# Mutating a minibinder against a short chain dehydrogenase-like protein

The target was the short chain dehydrogenase-like proteobacteria domain-containing protein from Tsuneonella.

Target sequence: MAQAVLRIGPLPGDALDAAQVFYADWAPKARLLLQSEALSLALVINSGEFQGEGWIHSAVQELARAFSVKRVNALIGGDDAAIAATLAYLERAPGVTGQCFQVDSLSVDERAG

Starting binder sequence: NTPLKGVKPITDLKLYVSIMSKVMSKKELIKQLKAMRKDLKEAGLINEDIEKQFDEQTAYLKS

A model of the two together, with the target as the first chain:
Amino acid sequence: MAQAVLRIGPLPGDALDAAQVFYADWAPKARLLLQSEALSLALVINSGEFQGEGWIHSAVQELARAFSVKRVNALIGGDDAAIAATLAYLERAPGVTGQCFQVDSLSVDERAG
Amino acid sequence: NTPLKGVKPITDLKLYVSIMSKVMSKKELIKQLKAMRKDLKEAGLINEDIEKQFDEQTAYLKS
């Protein structure tokens, strides 16, 4: 198993503040994982506070550029089952990099009761 | 084999190509886009908008 997973903690609701926190606190951790023996990185943003901001697209793609022999993707959502399925898919999808996935389905959440 | 359910890609291939062009040649990018398109399609994650983005960026890289 060569995919690293970084679960990103709570981010501010404002897009500029969220980007600042990501680049200050989380991007260094992502870089350390990408400098390790991992072949790929999946960022998991598990918060209903996150609104699909454009900065996360740019951040994921800039990480993919900086570590271009590796794959970097992000998952946005809180449904554990959907996250696990997507992580498993990404391990077997060698062409997929630089992408963000919305994995937070309301119908899945409604059934999880 | 089974499509991923409850998963929606947030795809911006124009941005991807713009950023990755700094470290990949046009030939490498075309190959990368074909591989990504194949893998997304096999998981049921590709729609007409995403297909259009792939077509447009591939055409751009070949121009």

All structures and effects were computed rather than measured, each effect coming from a comparison of predicted interfaces.

## The two helices and the N-terminal loop

The first variant, I19T, changed a residue in the binder's first helix that lay against target Q61, E62 and R65. It was computed to be favorable and became the current lead. Threonine kept the same neighbors, and its smaller, more polar side chain probably suited this hydrophilic patch better.

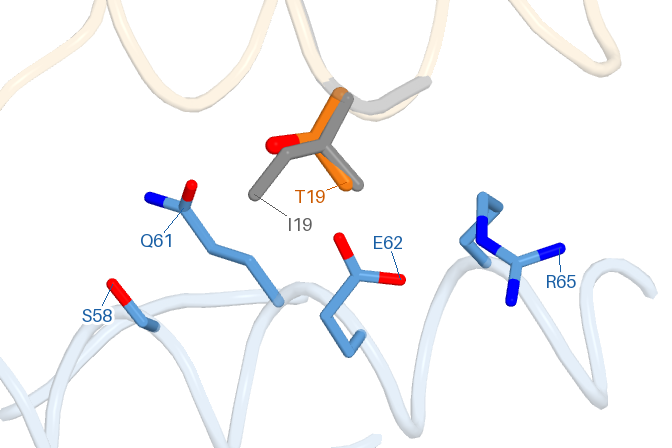
I19T beside target S58, Q61, E62 and R65, with the old side chain gray, the new one orange and target residues blue. Throughout, dashed lines are the polar contacts of just the one model drawn; the text counts only contacts that most of the models share.

L4W enlarged a leucine in the binder's N-terminal loop that rested on target A85 and Y89. The predicted effect was strongly negative, and leucine stayed. The model could not place the binder reliably, perhaps because the indole was too bulky for this spot on the target helix.

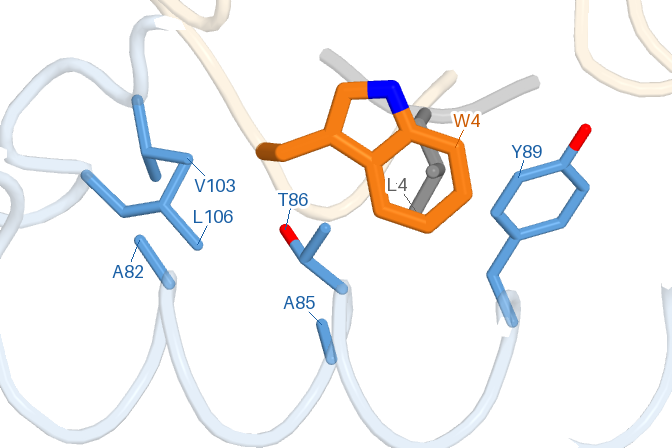
L4W overlaid on the earlier pose, near target A85, T86 and Y89.

In the binder's second helix, L40Y replaced a leucine touching target V96 and F101. This variant was far less likely to bind, by the model, and was dropped. No dependable pose emerged, but burying a hydroxyl against those nonpolar residues may have been costly.

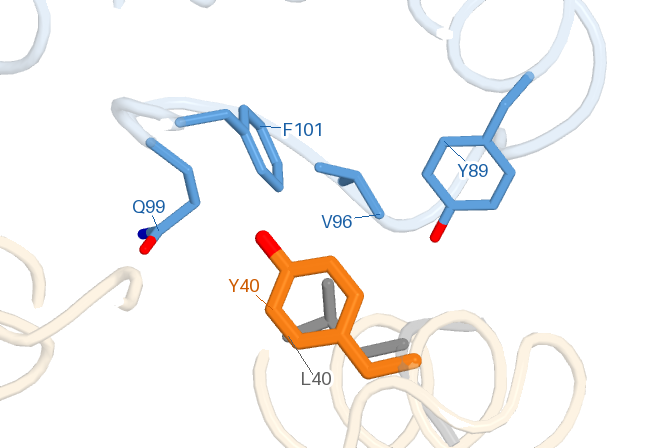
L40Y overlaid on the earlier pose, among target Y89, V96, Q99 and F101.

Y16F/Q32R altered both helices. Binder Y16 had contacted target Q61, T97 and G98, while Q32 hydrogen-bonded to the backbone of target G95. The pair was predicted to boost binding, and both joined the current lead. Phenylalanine kept the tyrosine's contacts, suggesting that the hydroxyl was dispensable. Arginine bonded to the backbone of target P94 as well as G95 and lay against T97. A long hydrogen-bond donor suits exposed loop carbonyls, although neither mutation was tested alone.

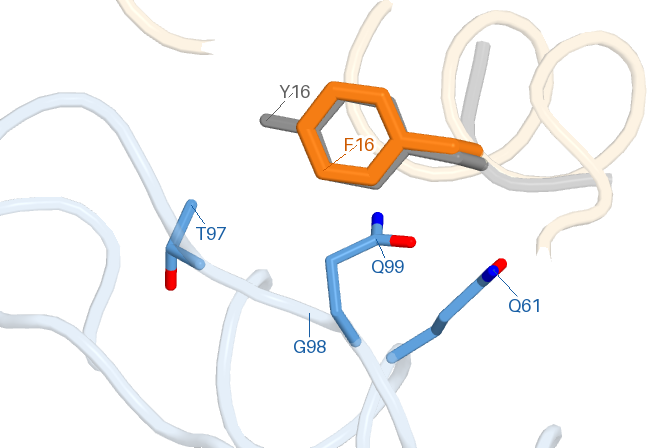
Y16F beside target Q61, T97, G98 and Q99.

K8E/K22R/A43I changed a strand residue whose backbone paired with target Q102, a lysine lying on target R65, and an alanine against target Y89. It was computed to be highly unfavorable and was discarded. With no trustworthy pose, the cause stayed open; an acid near target D104 and crowding at Y89 were both plausible.

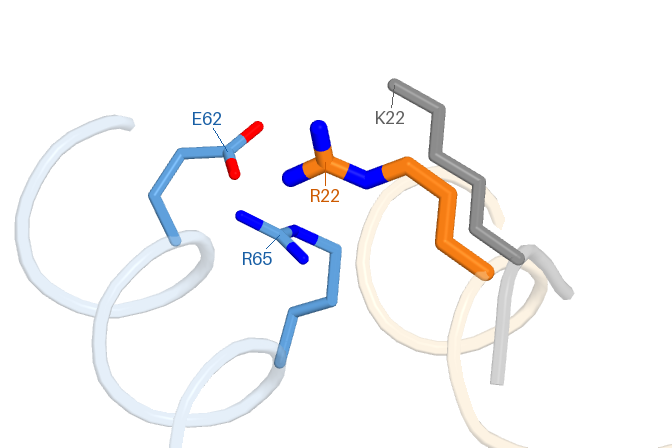
K22R overlaid on the earlier pose, near target E62 and R65.

L4K/L13V replaced the loop leucine, now seated on target A85, T86 and Y89, and a first-helix leucine that only grazed target Q99. The pair was predicted to diminish binding sharply and was not kept. The binder adopted another pose, in which neither new residue held a lasting contact. Putting a charge in place of the well-packed binder L4 seemed the likelier cause.

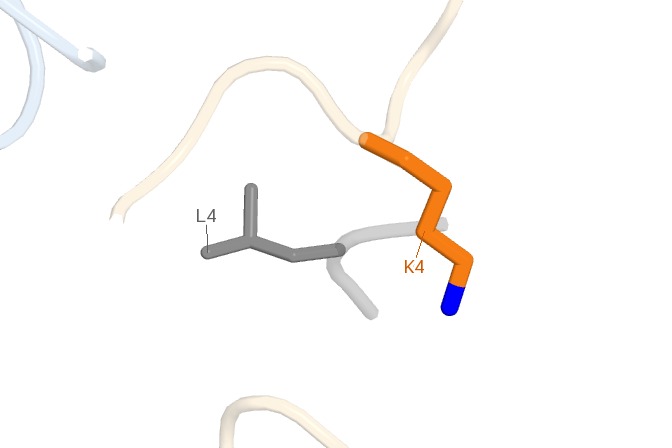
L4K, with the earlier binder overlaid on the variant's pose.

## The strand pairing and its hydrophobic surroundings

K8R/L40F revisited the binder lysine paired with target Q102 and the leucine on target V96 and F101. The predicted effect was neutral, so the current lead stood. Arginine kept the backbone pairing and packed against Q102, phenylalanine additionally reached target Q99, and binder T11 gained a hydrogen bond to that same glutamine. The extra contacts brought no net benefit, but the tolerated ring suggested that the hydroxyl had been the trouble in L40Y.

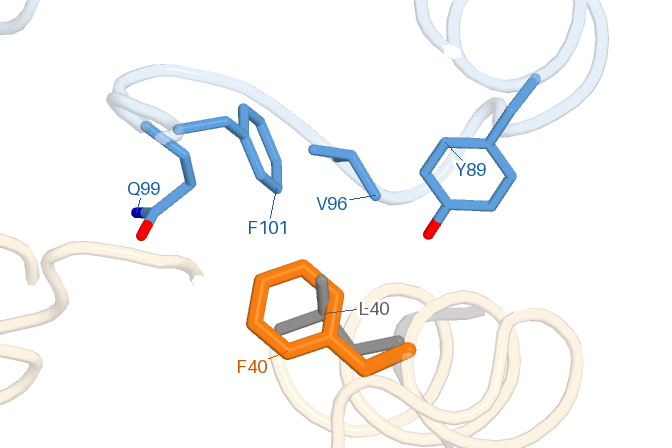
L40F among target Y89, V96, Q99 and F101.

M36S/L40V shortened two second-helix residues that together covered target G95, V96, Q99 and F101. By the model, binding became much less likely, and both were rejected. The complex was too uncertain to interpret, though the shorter side chains presumably left this hydrophobic surface poorly covered.

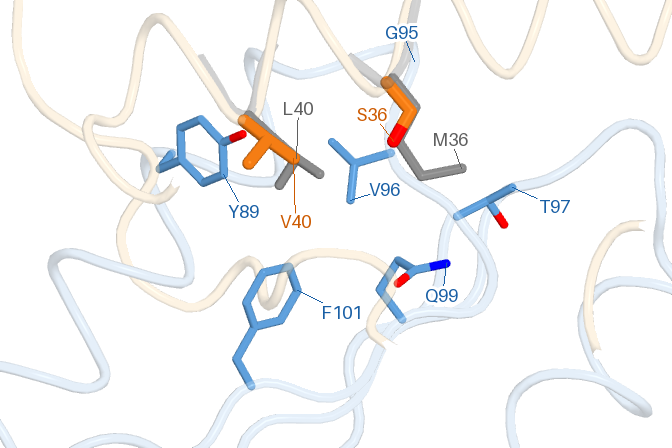
M36S/L40V overlaid on the earlier pose, facing target G95, V96, Q99 and F101.

In L4W/I10V/M20V, the tryptophan substitution by target Y89 came with two valines. Binder I10 had hydrogen-bonded through its backbone to target H57 and C100 and packed against C100 and Q102, while M20 lay on target A64 and R65. The combination was computed to be very unfavorable and was set aside. It gave no reliable pose, and since L4W alone had done the same, it revealed little about the valines.

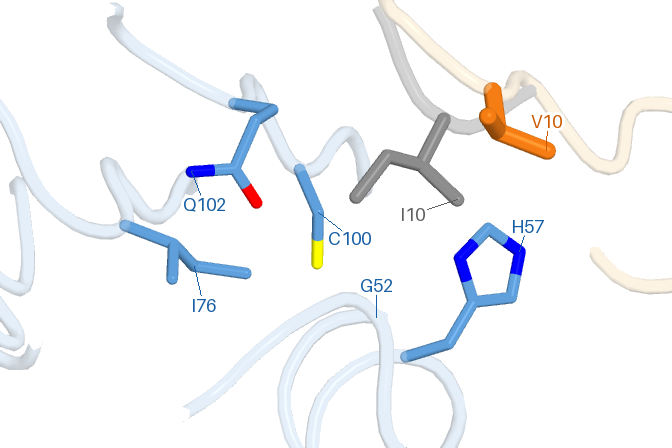
I10V overlaid on the earlier pose, near target H57, I76, C100 and Q102.

L4S/K8I/L40T changed the binder's contacts with the target helix around Y89, the strand at Q102, and the V96 and F101 patch. Its predicted effect was strongly negative, leaving the current lead in place. The binder moved to a different pose, with serine and threonine making no consistent contact and isoleucine just brushing target G95. Losing both leucines probably removed too much nonpolar packing.

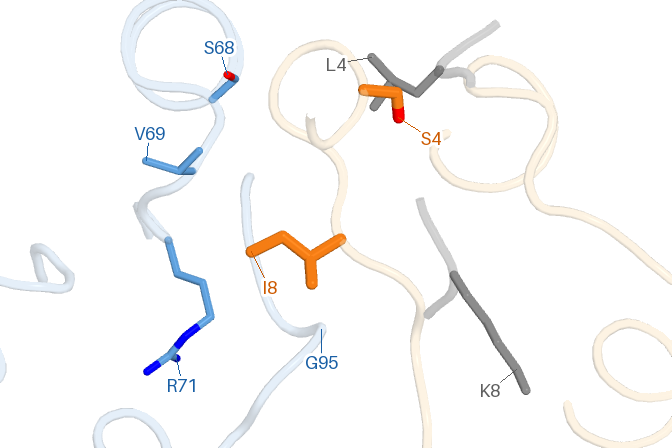
K8I and L4S, with the earlier binder overlaid on the variant's pose and target S68, V69, R71 and G95 drawn.

L4S/A43V altered two binder residues that both touched target Y89. It was predicted to diminish binding greatly and was not retained. The model settled on no convincing arrangement. Every replacement of binder L4 had now accompanied a large loss, which pointed toward the serine, although valine might also have crowded the tyrosine.

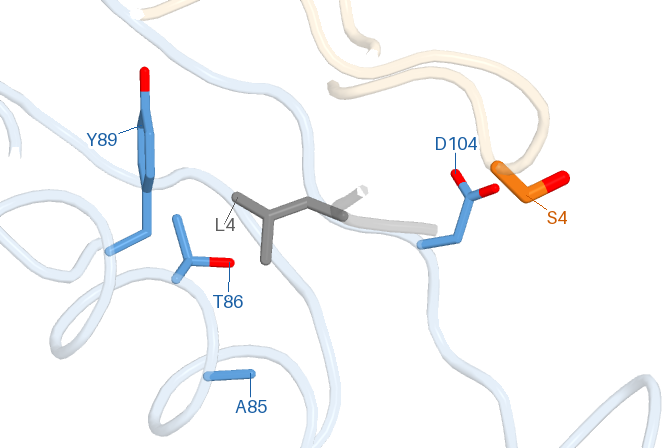
L4S overlaid on the earlier pose, near target A85, T86, Y89 and D104.

## The loops flanking the strand, and the first helix

G6M/I10Y/F16Q replaced a glycine whose backbone paired with target D104, the isoleucine on target C100 and Q102, and the ring over target Q61, T97 and G98. This variant was far less likely to bind, by the model, and was dropped. Methionine reached target D104, S105 and L106, and glutamine hydrogen-bonded to target Q99 and the T97 backbone. However, position 10 lost target H57 and Q102, binder R32 lost its bonds to target P94 and G95, and binder L4 left target T86. Those losses apparently outweighed the additions.

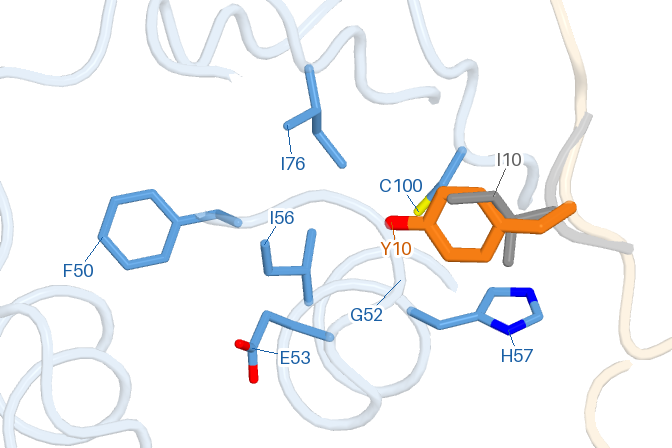
I10Y among target F50, I56, H57, I76 and C100.

G6I changed only the glycine paired with target D104. The predicted effect was negative, and glycine stayed. Isoleucine preserved the backbone bond and added packing against target A82, D104, S105 and L106, so the contacts did not explain the result. The loop may have needed a conformation that glycine adopts more easily.

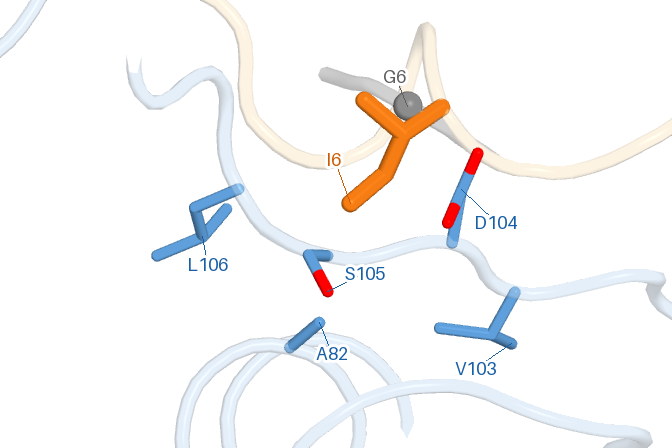
G6I beside target A82, D104, S105 and L106.

I10V/F16V trimmed the binder side chains lying on target C100 and Q102 and on target Q61, T97 and G98. It was computed to be markedly unfavorable and went no further. No pose could be trusted; reduced packing at either site, or valine's poor fit to a helix at position 16, could have been responsible.

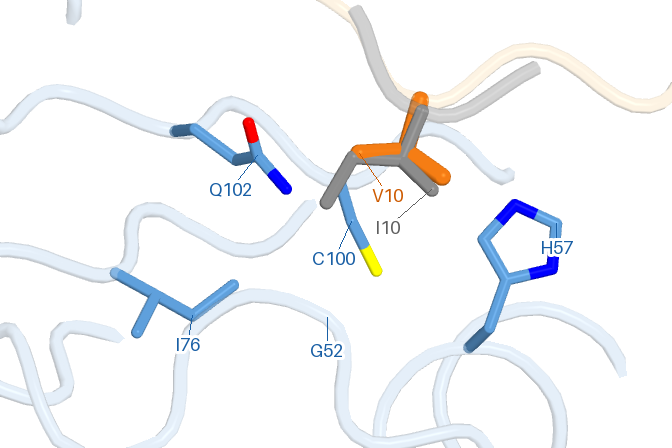
I10V near target H57, I76, C100 and Q102.

I10L/F16L/A35M changed the same two positions, plus a second-helix alanine that scarcely reached target G95. Binding was about as likely as before, by the model, and the current lead was kept. Binder L10 preserved the backbone bonds and packed against target H57, L16 retained only target Q61, and M35 covered target P94 and G95. Other contacts came and went, including the loss of binder R32's bond to G95. The leucines seemed tolerable, though methionine may have offset a cost.

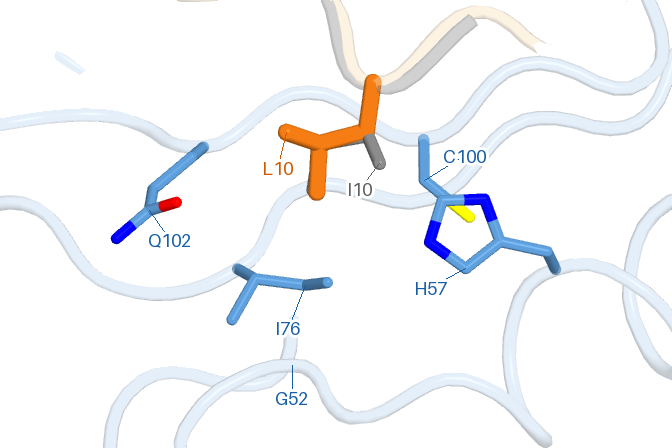
I10L near target H57, I76, C100 and Q102.

## The strand and its helical neighbors

K8R/L15Q/L40F combined the earlier mutations facing target Q102, V96 and F101 with one at a first-helix leucine touching target Q61. It was predicted to boost binding, and all three entered the current lead. Binder Q15 stayed on Q61 and hydrogen-bonded to target S58, while R8 formed a salt bridge with target D104. Binder F40 and T11 again reached target Q99, binder D39 gained target V96, and binder F16 let go of Q61. Because K8R/L40F had been neutral, L15Q made the difference in this background, probably by giving a polar surface a polar partner.

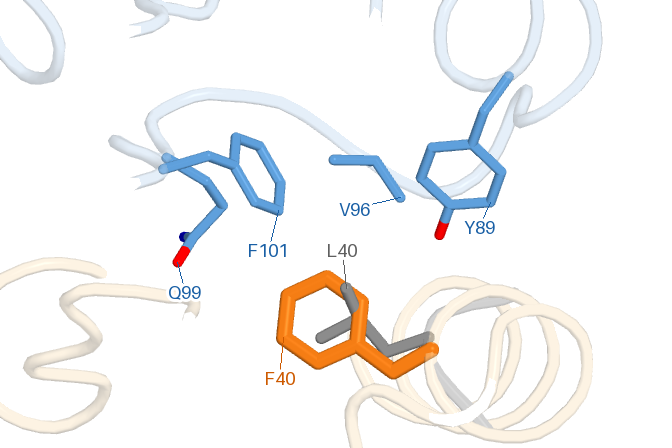
L40F beside target Y89, V96, Q99 and F101.

R8F/F40L replaced the arginine engaging target Q102 and D104 and the ring on target V96, Q99 and F101. The predicted effect was strongly negative, and neither was adopted. The binder's placement became uncertain. Leucine had served at position 40 before, so suspicion fell on R8F, which put a nonpolar ring beside polar partners.

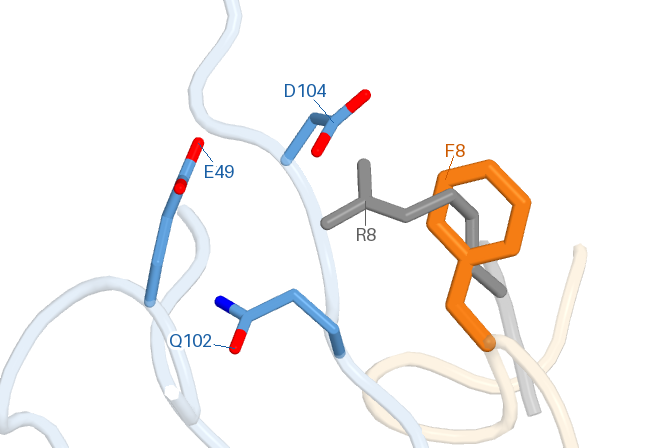
R8F overlaid on the earlier pose, near target E49, Q102 and D104.

P9A changed a binder strand proline resting on target F101. It was computed to make essentially no difference, and proline was retained. Alanine touched the same residue, suggesting that the proline ring was not essential.

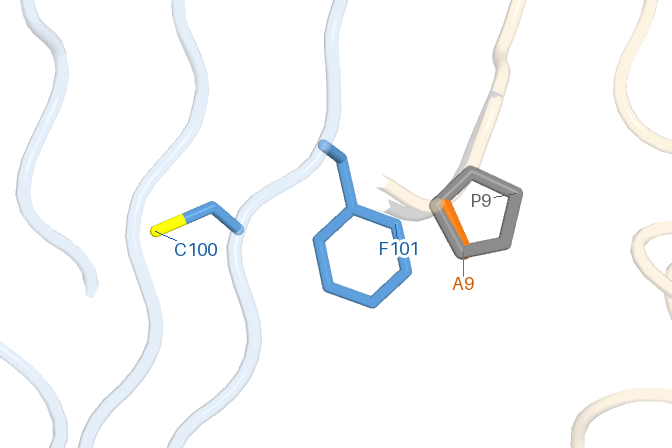
P9A beside target C100 and F101.

## The whole interface

The best design overall carried K8R/L15Q/Y16F/I19T/Q32R/L40F. By the model, it was far more likely to bind than the starting design, and its interface was predicted with confidence.

Final binder sequence: NTPLKGVRPITDLKQFVSTMSKVMSKKELIKRLKAMRKDFKEAGLINEDIEKQFDEQTAYLKS

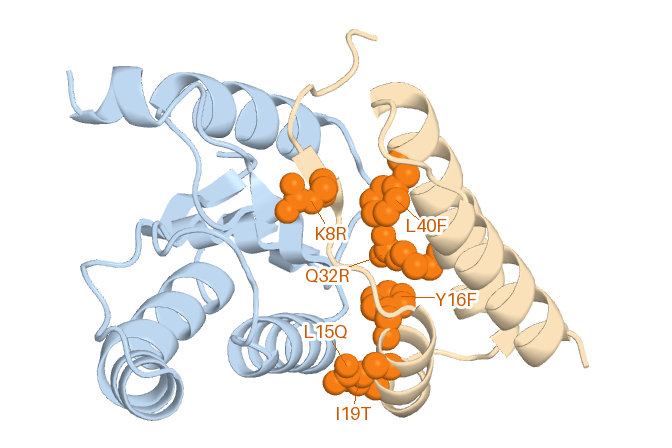
The final complex, with the target pale blue, the binder pale orange and side chains that differ from the start as orange spheres.

The predictions favored a binder that paired its backbone at positions 6, 8 and 10 with target D104, Q102 and C100, then covered the neighboring nonpolar surface. That meant leucine at 4 and alanine at 43 against target Y89, methionine at 36 over target V96, and leucine or phenylalanine at 40 against target F101. Along the pairing, they favored glycine at 6, arginine or lysine at 8, and isoleucine or leucine at 10, while 9 accepted proline or alanine.

Toward the target's polar helix, from S58 to R65, the model preferred glutamine at 15 and threonine at 19 to aliphatic residues. Phenylalanine at 16 and arginine at 32, judged together, suited the target loop from P94 to G98.

The predictions argued directly against tryptophan at 4, isoleucine at 6 and tyrosine at 40. With less certainty, because the mutations came in groups, they also disfavored polar residues at 4, losing the positive charge at 8, and shrinking the packing residues at 10, 16, 36 and 40 to valine or small polar side chains. Extra contacts alone did not ensure better predicted binding.